# Side-chain swaps in a minibinder against HflD

The target is the high frequency lysogenization protein HflD from Spiribacter salilacus.

Target sequence: MRRQPVLSVSREEILGLGAVFLCLSEIRAIAERGQYNTTPIKACLEGLLGQYDNSVGALYGGPEILKPGVQALAQHLSQPQAMQLTQYLLGVIQLDRKLQKQPHRFQGILTGLERTREQARYFDQIDHQSVMFGIAEIYAEQVSGLTPRIMVQGHAQYLQEERNAATIRCLLLSAIRACGLWRMAGGSRFKLVLRRGAIVEAARRYA

Starting binder: MEDDKEFFPFVFLILLDILEDLIDSKEDEDDPEFRENFEYFARIFRGSNEEDFYRNIEKLFEFFEKYGLFKK

Computed backbone of the complex, before any changes:
Amino acid sequence: MRRQPVLSVSREEILGLGAVFLCLSEIRAIAERGQYNTTPIKACLEGLLGQYDNSVGALYGGPEILKPGVQALAQHLSQPQAMQLTQYLLGVIQLDRKLQKQPHRFQGILTGLERTREQARYFDQIDHQSVMFGIAEIYAEQVSGLTPRIMVQGHAQYLQEERNAATIRCLLLSAIRACGLWRMAGGSRFKLVLRRGAIVEAARRYA
Amino acid sequence: MEDDKEFFPFVFLILLDILEDLIDSKEDEDDPEFRENFEYFARIFRGSNEEDFYRNIEKLFEFFEKYGLFKK
């Protein structure tokens, strides 16, 4: 406990990656099954709109809300459930990195999110339609022009519905924010390959 | 132990992503044709379904063989 190995796996990075998987799980629920799960979607929005104070758990309203995401993380890394989930994860990781290199886009996101926080307070409902369409507009303006374009797969009947499309964009932006939290806590692509077993073990312990 | 058959696409996609970053960082040293073709394959893999994944791997190996990566 007096030192932390270079490739150690901390609780904060597990919670951050769990938050990414929570967002991705809800994207798949909407796209593949037409399911809007209010509680986890609101949690993803809390993570996007909240103020980070060095605790991922506190940002999301407590680490218990992230347990389904941590469970999905452990399941996927121990037995990959779908190739598309890996593709979404890597797309999110790449977009997080590209946004770090483009401060004008990053600042545009921050400015838009502040306006959106004001709307969420006004309506006293974080998943209010105006809030979610506002977030989807931020994604379209600041992220959709970057590569890679994350192509969410699912049934056309769900993907063509405007409300579902907006919700998916909200969840994608939420996933990118969560990926940034994971990275700041010490997470990396290299750990996903080199420390996969340790990540699964830690995720099972925290879930 | 973790069996690699189900993990091969997972590991492959991560390594491809890392390789793409390395190729991007060497812009001045690149063969432009190789870079353009590699970027095309990286884009294909980002969108591959499971049915096409292994076919696309075969195409990637044919591309590398064309550039002499496997010939000697």
């Amino acid at each position: 406990m007096r030192r932390q190995p270079v490739l150690s796996v901390s609780r904060e990075e597990i919670l951050g990656l769990g938050a990414v998987f929570l967002c991705l799980s809800e994207i798949r629920a909407i796209a593949e099954r037409g399911q809007y799960n209010t509680t986890p979607i609101k949690a993803c929005l809390e993570g996007l709109l909240g103020q980070y104070d060095n605790s991922v758990g506190a940002l999301y309203g407590g680490p218990e809300i992230l347990k389904p995401g941590v469970q999905a993380l452990a399941q996927h890394l121990s037995q990959p459930q779908a190739m598309q989930l890996t593709q979404y994860l890597l797309g999110v990781i790449q977009l997080d990195r590209k946004l770090q290199k483009q401060p004008h886009r990053f600042q545009g996101i921050l400015t838009g999110l502040e306006r959106t926080r004001e709307q969420a307070r006004y309506f006293d409902q974080i998943d209010h339609q105006s809030v979610m369409f506002g977030i989807a507009e931020i994604y379209a303006e600041q992220v959709s022009g970057l590569t890679p374009r994350i192509m969410v797969q699912g049934h056309a009947q769900y993907l063509q519905e405007e409300r579902n499309a907006a919700t998916i964009r909200c969840l994608l932006l939420s996933a990118i924010r969560a990926c940034g939290l994971w990275r700041m806590a010490g997470g990396s692509r290299f750990k996903l390959v080199l420390r996969r077993g340790a990540i699964v073990e830690a995720a099972r312990r925290y879930a | 132990m973790e069996d690699d058959k189900e993990f091969f696409p997972f590991v492959f996609l991560i390594l491809l992503d890392i390789l793409e970053d390395l190729i991007d960082s060497k812009e001045d040293e690149d063969d432009p044709e190789f870079r353009e073709n590699f970027e095309y394959f990286a884009r294909i893999f980002r969108g591959s379904n499971e049915e096409d994944f292994y076919r696309n791997i075969e195409k990637l190996f044919e591309f590398f063989e064309k550039y002499g990566l496997f010939k000697k």

All structures and binding effects here come from computation, not from experiment.

## 1. R46E and G47Y

The swaps are R46E and G47Y, and the predicted hold on the target is neither tighter nor looser. They reverse a charge and add an aromatic ring in the binder's second helix. Neither mutant nor starting design is placed reliably on the target, so the starting design remains the parent.

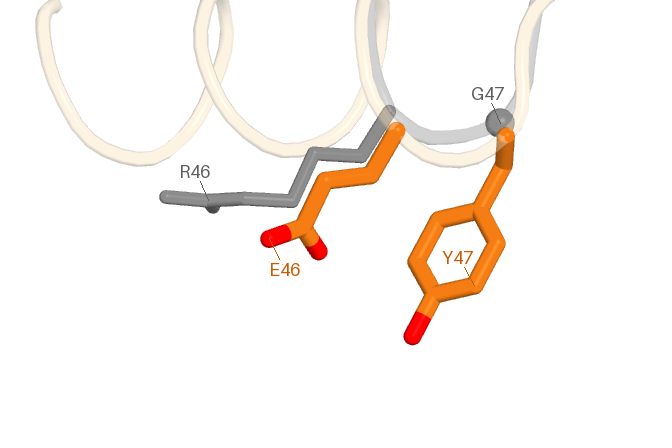
R46E and G47Y, with the old binder laid onto the new pose and no target residue near enough to draw; close-ups show old side chains in gray, new ones in orange and target residues in blue. Dashes in these pictures mark polar contacts in a single prediction; the description keeps to bonds found in a majority of the models.

## 2. E6A

The E6A mutant is predicted to engage the target about as strongly as the parent. Removing this acid from the first helix leaves the binding position unresolved, and the swap is dropped.

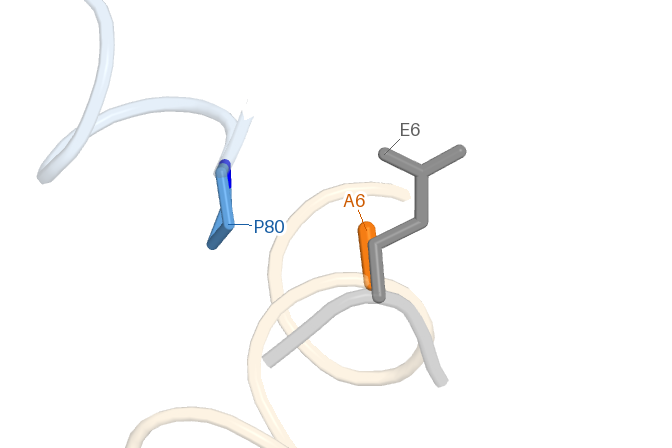
E6A, with target Pro80.

## 3. D17I and R46H

With D17I and R46H, predicted recognition of the target is poorer. The first helix trades an acid for a branched hydrocarbon, and the second trades arginine for a shorter, mostly neutral ring. Neither can be blamed alone, and both are discarded.

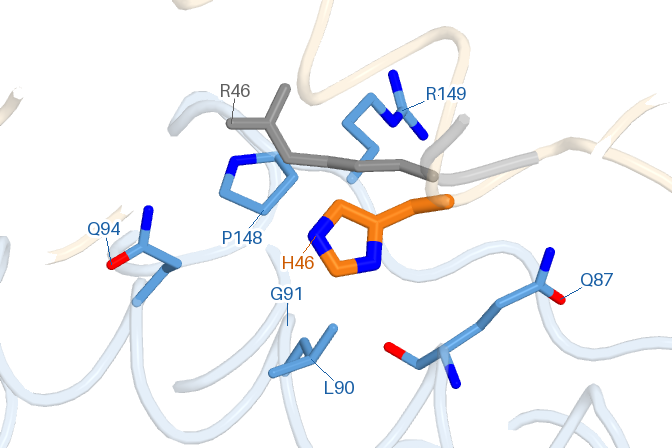
R46H, with target residues including Gln87, Leu90 and Gln94.

## 4. L13Y

L13Y loosens the binder's predicted hold. Tyrosine brings more bulk and a hydroxyl to the first helix, but there are no dependable contacts to show whether either is the problem. Leu13 stays.

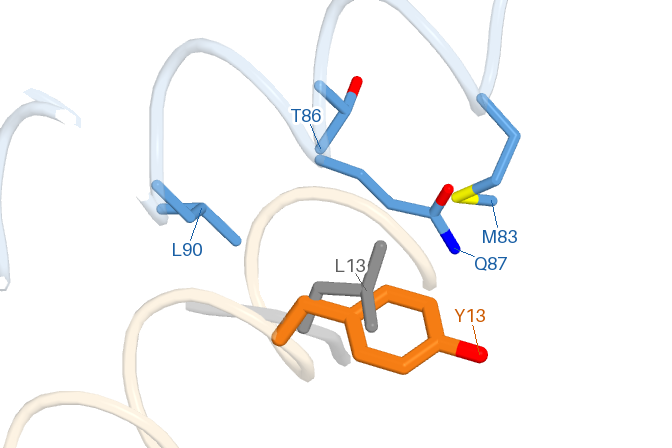
L13Y, with target Met83, Thr86, Gln87 and Leu90.

## 5. E2F

The E2F mutant is expected to engage the target about as well as the parent. The new ring, at the start of the first helix, finds no lasting partner on the target and is not kept.

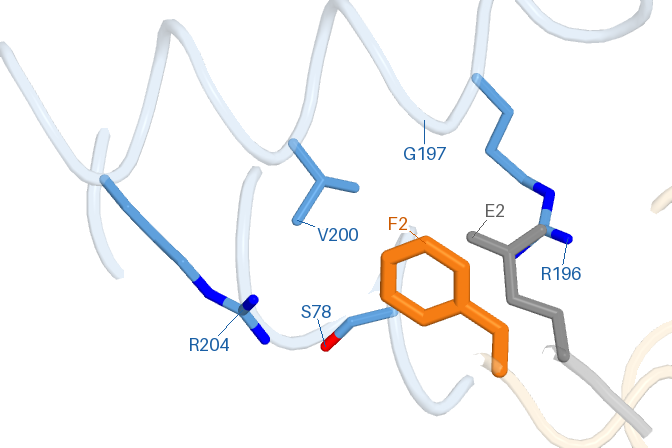
E2F, with target residues including Ser78, Arg196 and Val200.

## 6. I14V and E50D

With I14V and E50D, computed recognition is essentially unchanged. Each swap removes a carbon while preserving chemical character, in the first and third helices respectively. Docking remains uncertain, and the parent stands.

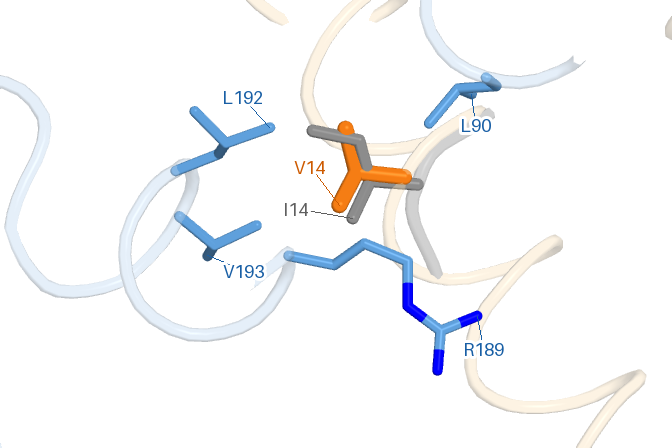
I14V, with target Leu90, Arg189, Leu192 and Val193.

## 7. I14Q

The swap is I14Q, and the predicted hold is looser. A polar amide may suit this first-helix position less than a compact hydrocarbon, although no trustworthy structure supports that inference. Ile14 is retained.

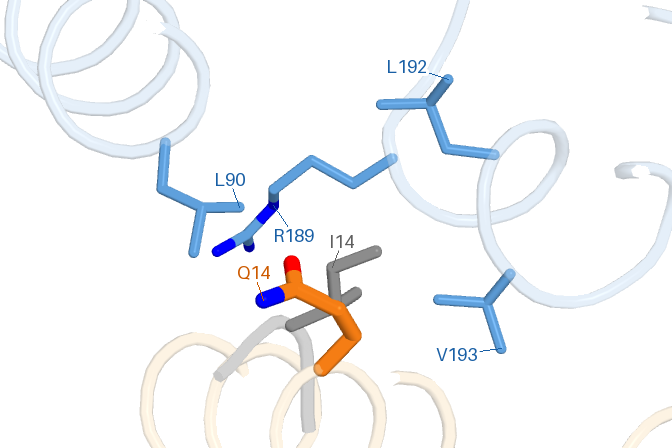
I14Q, with target Leu90, Arg189, Leu192 and Val193.

## 8. F10Q and I18D

The mutant with F10Q and I18D is predicted to engage the target less strongly than the parent. Both swaps make one face of the first helix more polar, which could remove useful hydrophobic surface. Their effects cannot be separated, and neither is kept.

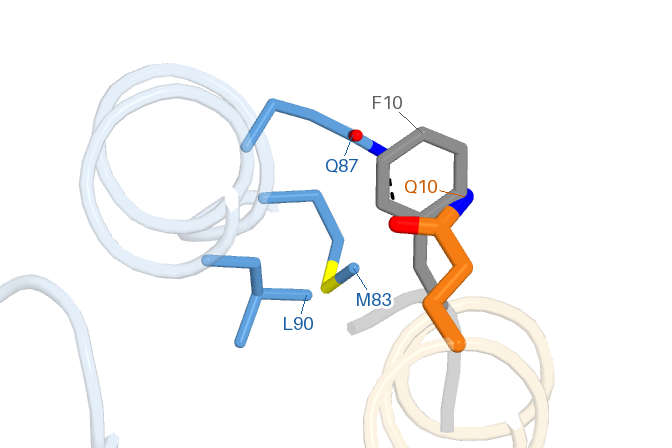
F10Q, with the old binder laid onto the new pose, and target Met83, Gln87 and Leu90.

## 9. D17E

In the D17E mutant, modelled recognition is poorer. The negative charge now reaches farther from the first helix, but the complex is too uncertain to explain the loss. The swap is dropped.

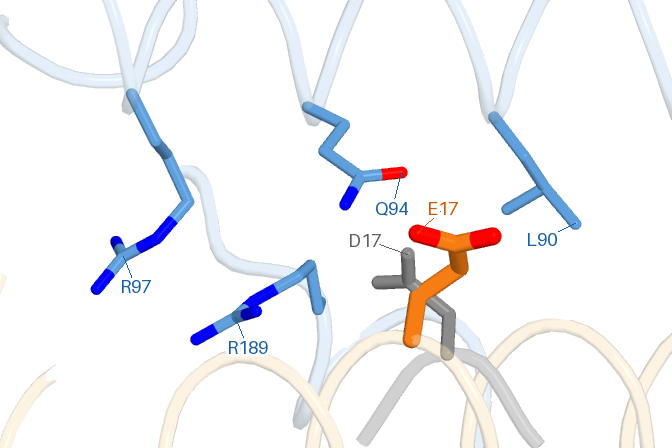
D17E, with target Leu90, Gln94, Arg97 and Arg189.

## 10. F10Y and E50A

F10Y and E50A leave the predicted hold about where it was. The first helix keeps its ring and gains a hydroxyl, while the third loses an acid. No clear binding arrangement emerges, and the parent is unchanged.

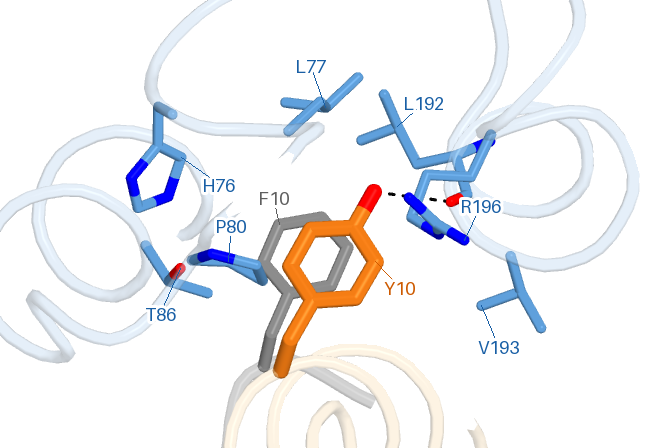
F10Y, with target residues including Leu77, Pro80, Thr86 and Arg196.

## 11. I14Y

The I14Y mutant is computed to engage the target less strongly than the parent. Contacts again offer no explanation. Taken with the glutamine and valine mutants, this suggests that binder position 14 prefers a modest aliphatic side chain, and isoleucine stays.

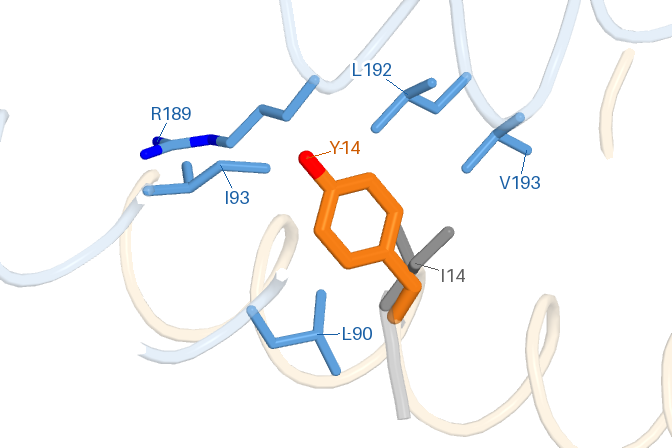
I14Y, with target residues including Leu90, Ile93, Arg189 and Val193.

## 12. D17S

With D17S, predicted recognition is better, and the binder now takes up a defined position. Ser17, in the first helix, rests against target Leu90 and Gln94 and hydrogen-bonds with target Arg189, partly through backbone atoms.

Serine is small and uncharged, so it can plausibly sit beside a leucine without the cost of burying a carboxylate while still forming hydrogen bonds. That reading fits the poorer showing of the longer glutamate, and of the nonpolar isoleucine, though the latter came with a second swap. This mutant becomes the parent.

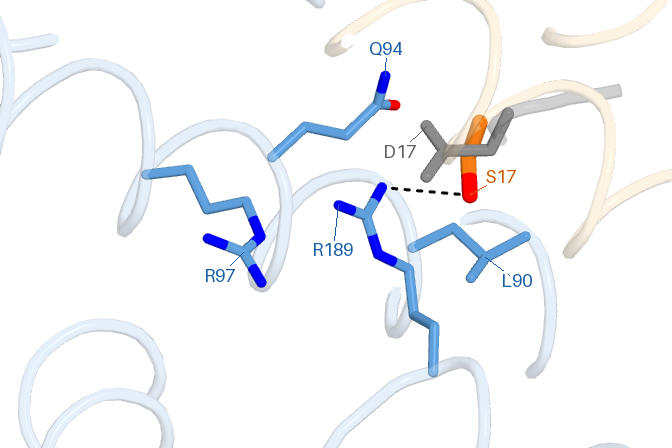
D17S, with target Leu90, Gln94, Arg97 and Arg189.

## 13. I18M and L69M

The swaps are I18M and L69M, and the predicted hold is tighter. In the first helix, Ile18 lies against target Arg189 and Phe190, whereas Met18 keeps only Arg189. In the tail, Leu69 has no regular partner, whereas Met69 reaches target Arg97. Flexible methionines may fit well along the hydrocarbon stems of these arginines.

The binder also shifts. Its Met1, Leu15 and Phe61 gain contact with target Leu194, Val193 and Phe190 respectively. Its Glu6 lets go of target Gln81, and its Phe45 loses a backbone hydrogen bond with target Gln87. The added hydrophobic contact may outweigh these losses, but neither swap can be credited alone. Both carry forward.

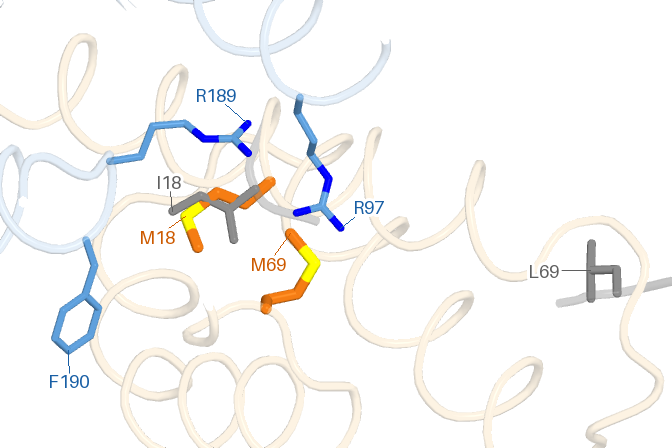
I18M and L69M, with target Arg97, Arg189 and Phe190.

## 14. I14V

The I14V mutant, now without E50D, is predicted to engage the target about as strongly as the parent. Binder Ile14 nestles among target Leu90, Arg189, Leu192 and Val193, and the shorter valine reaches all but Leu192. This largely hydrophobic site apparently tolerates a small trim, and its character could explain why glutamine and tyrosine fare worse. Ile14 remains.

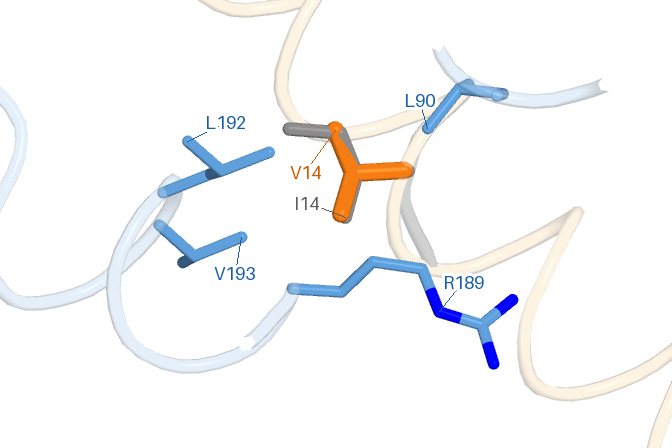
I14V, with target Leu90, Arg189, Leu192 and Val193.

## 15. M1I

In the M1I mutant, computed recognition is poorer. Met1, at the binder's N-terminus, touches target Leu194, while isoleucine makes no persistent contact. Binder Leu15 also loses target Val193, and binder Phe70 loses target Phe190. The branched side chain may lack methionine's reach, though the cost could lie in these wider changes. Met1 stays.

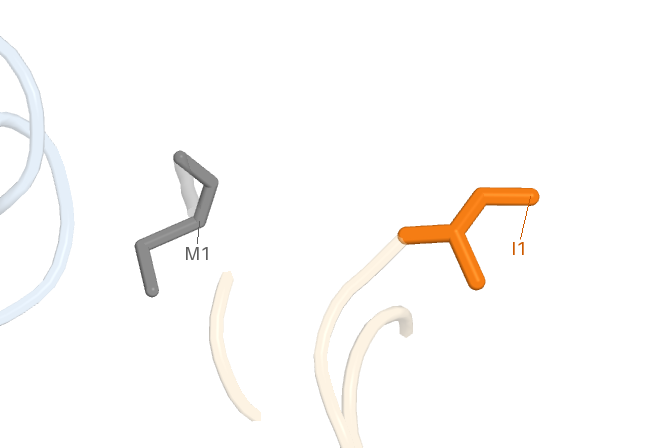
M1I, with the old binder laid onto the new pose and no target residue near enough to draw.

## 16. K71N

K71N tightens the predicted hold. Lys71, in the binder's tail, has no stable partner, and Asn71 only grazes target Val6, Gly187 and Ser188. Nearby, binder Phe70 gains contact with target Pro5, and binder Lys72 forms a backbone hydrogen bond with target Arg189.

Removing a positive charge may help the tail settle near this arginine. Binder Met1 loses target Leu194, so that contact seems dispensable here. The mutant becomes the parent.

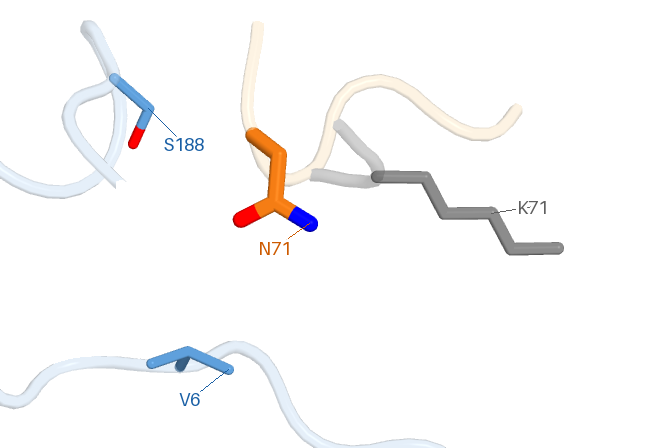
K71N, with target Val6 and Ser188.

## 17. S25D and K72D

The mutant with S25D and K72D is predicted to engage the target more strongly than the parent. Ser25, in the first helix, makes no consistent contact, while Asp25 forms salt bridges with target Arg97 and Lys101. At the C-terminus, Lys72 offers only its backbone hydrogen bond with target Arg189. Asp72 retains that, adds backbone-to-backbone bonding, leans on target Arg97 and forms salt bridges with both arginines.

Binder Phe70 loses target Phe190, but matching acids to this basic patch probably more than compensates. Each swap's share is unknown, and both carry forward.

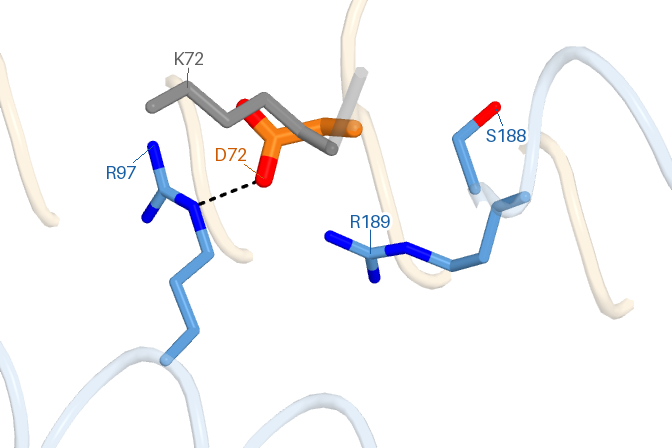
K72D, with target Arg97, Ser188 and Arg189.

## 18. E6S

With E6S, predicted recognition is intact. Neither glutamate nor serine at this first-helix position keeps in touch with the target, which likely explains the indifference. The parent stands.

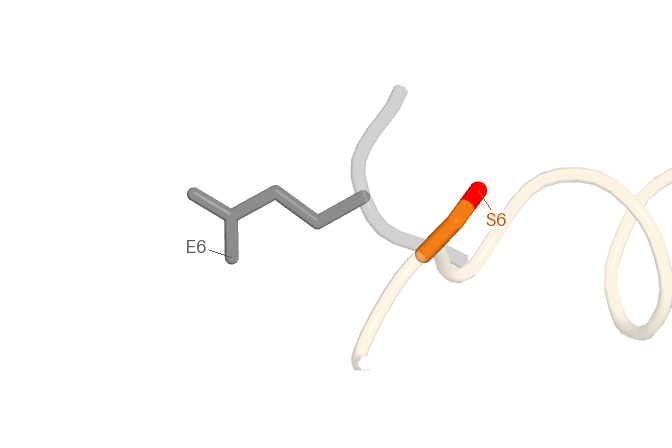
E6S, with no target residue near enough to draw.

## What the predictions favor

The best design is mutant 17, carrying D17S, I18M, S25D, L69M, K71N and K72D. Its interface is modelled with confidence, and its predicted binding is far better than that of the starting design.

Final binder: MEDDKEFFPFVFLILLSMLEDLIDDKEDEDDPEFRENFEYFARIFRGSNEEDFYRNIEKLFEFFEKYGMFND

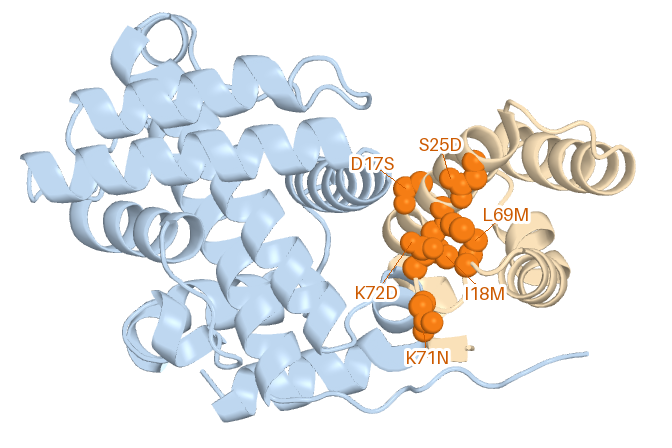
The whole final complex, with the target in pale blue, the binder in pale orange and side chains that differ from the start as orange spheres.

The predictions favor a binder helix that is hydrophobic at one end and acidic at the other. At the hydrophobic end, binder Phe7 and Phe10 lie against target Pro80 and Arg196, and binder Pro9 and Leu13 meet target Met83 and Thr86 respectively. Binder Val11, Ile14 and Leu15 gather around target Val193, while binder Met18, Phe61 and Phe64 cover target Phe190. Position 14 suits isoleucine or valine, and position 17, beside target Leu90, Gln94 and Arg189, suits a small, neutral hydrogen-bonding residue such as serine.

At the acidic end, binder Glu20 and Asp21 hydrogen-bond with target Gln94. Binder Asp21, Asp24 and Asp25, joined by the tail's Asp72, pair with the basic patch of target Arg97, Lys98, Lys101 and Arg189, and binder Met69 lies along Arg97. Several of these positions are never varied, so their roles rest on the modelled contacts alone.

The predictions argue against tyrosine at binder position 13, glutamine or tyrosine at 14, an acid at 17, isoleucine at 1 and, more tentatively, lysines at the tip of the tail. They favor negative charge where it can reach the target's basic side chains, with compact hydrophobic residues over its leucines and valines.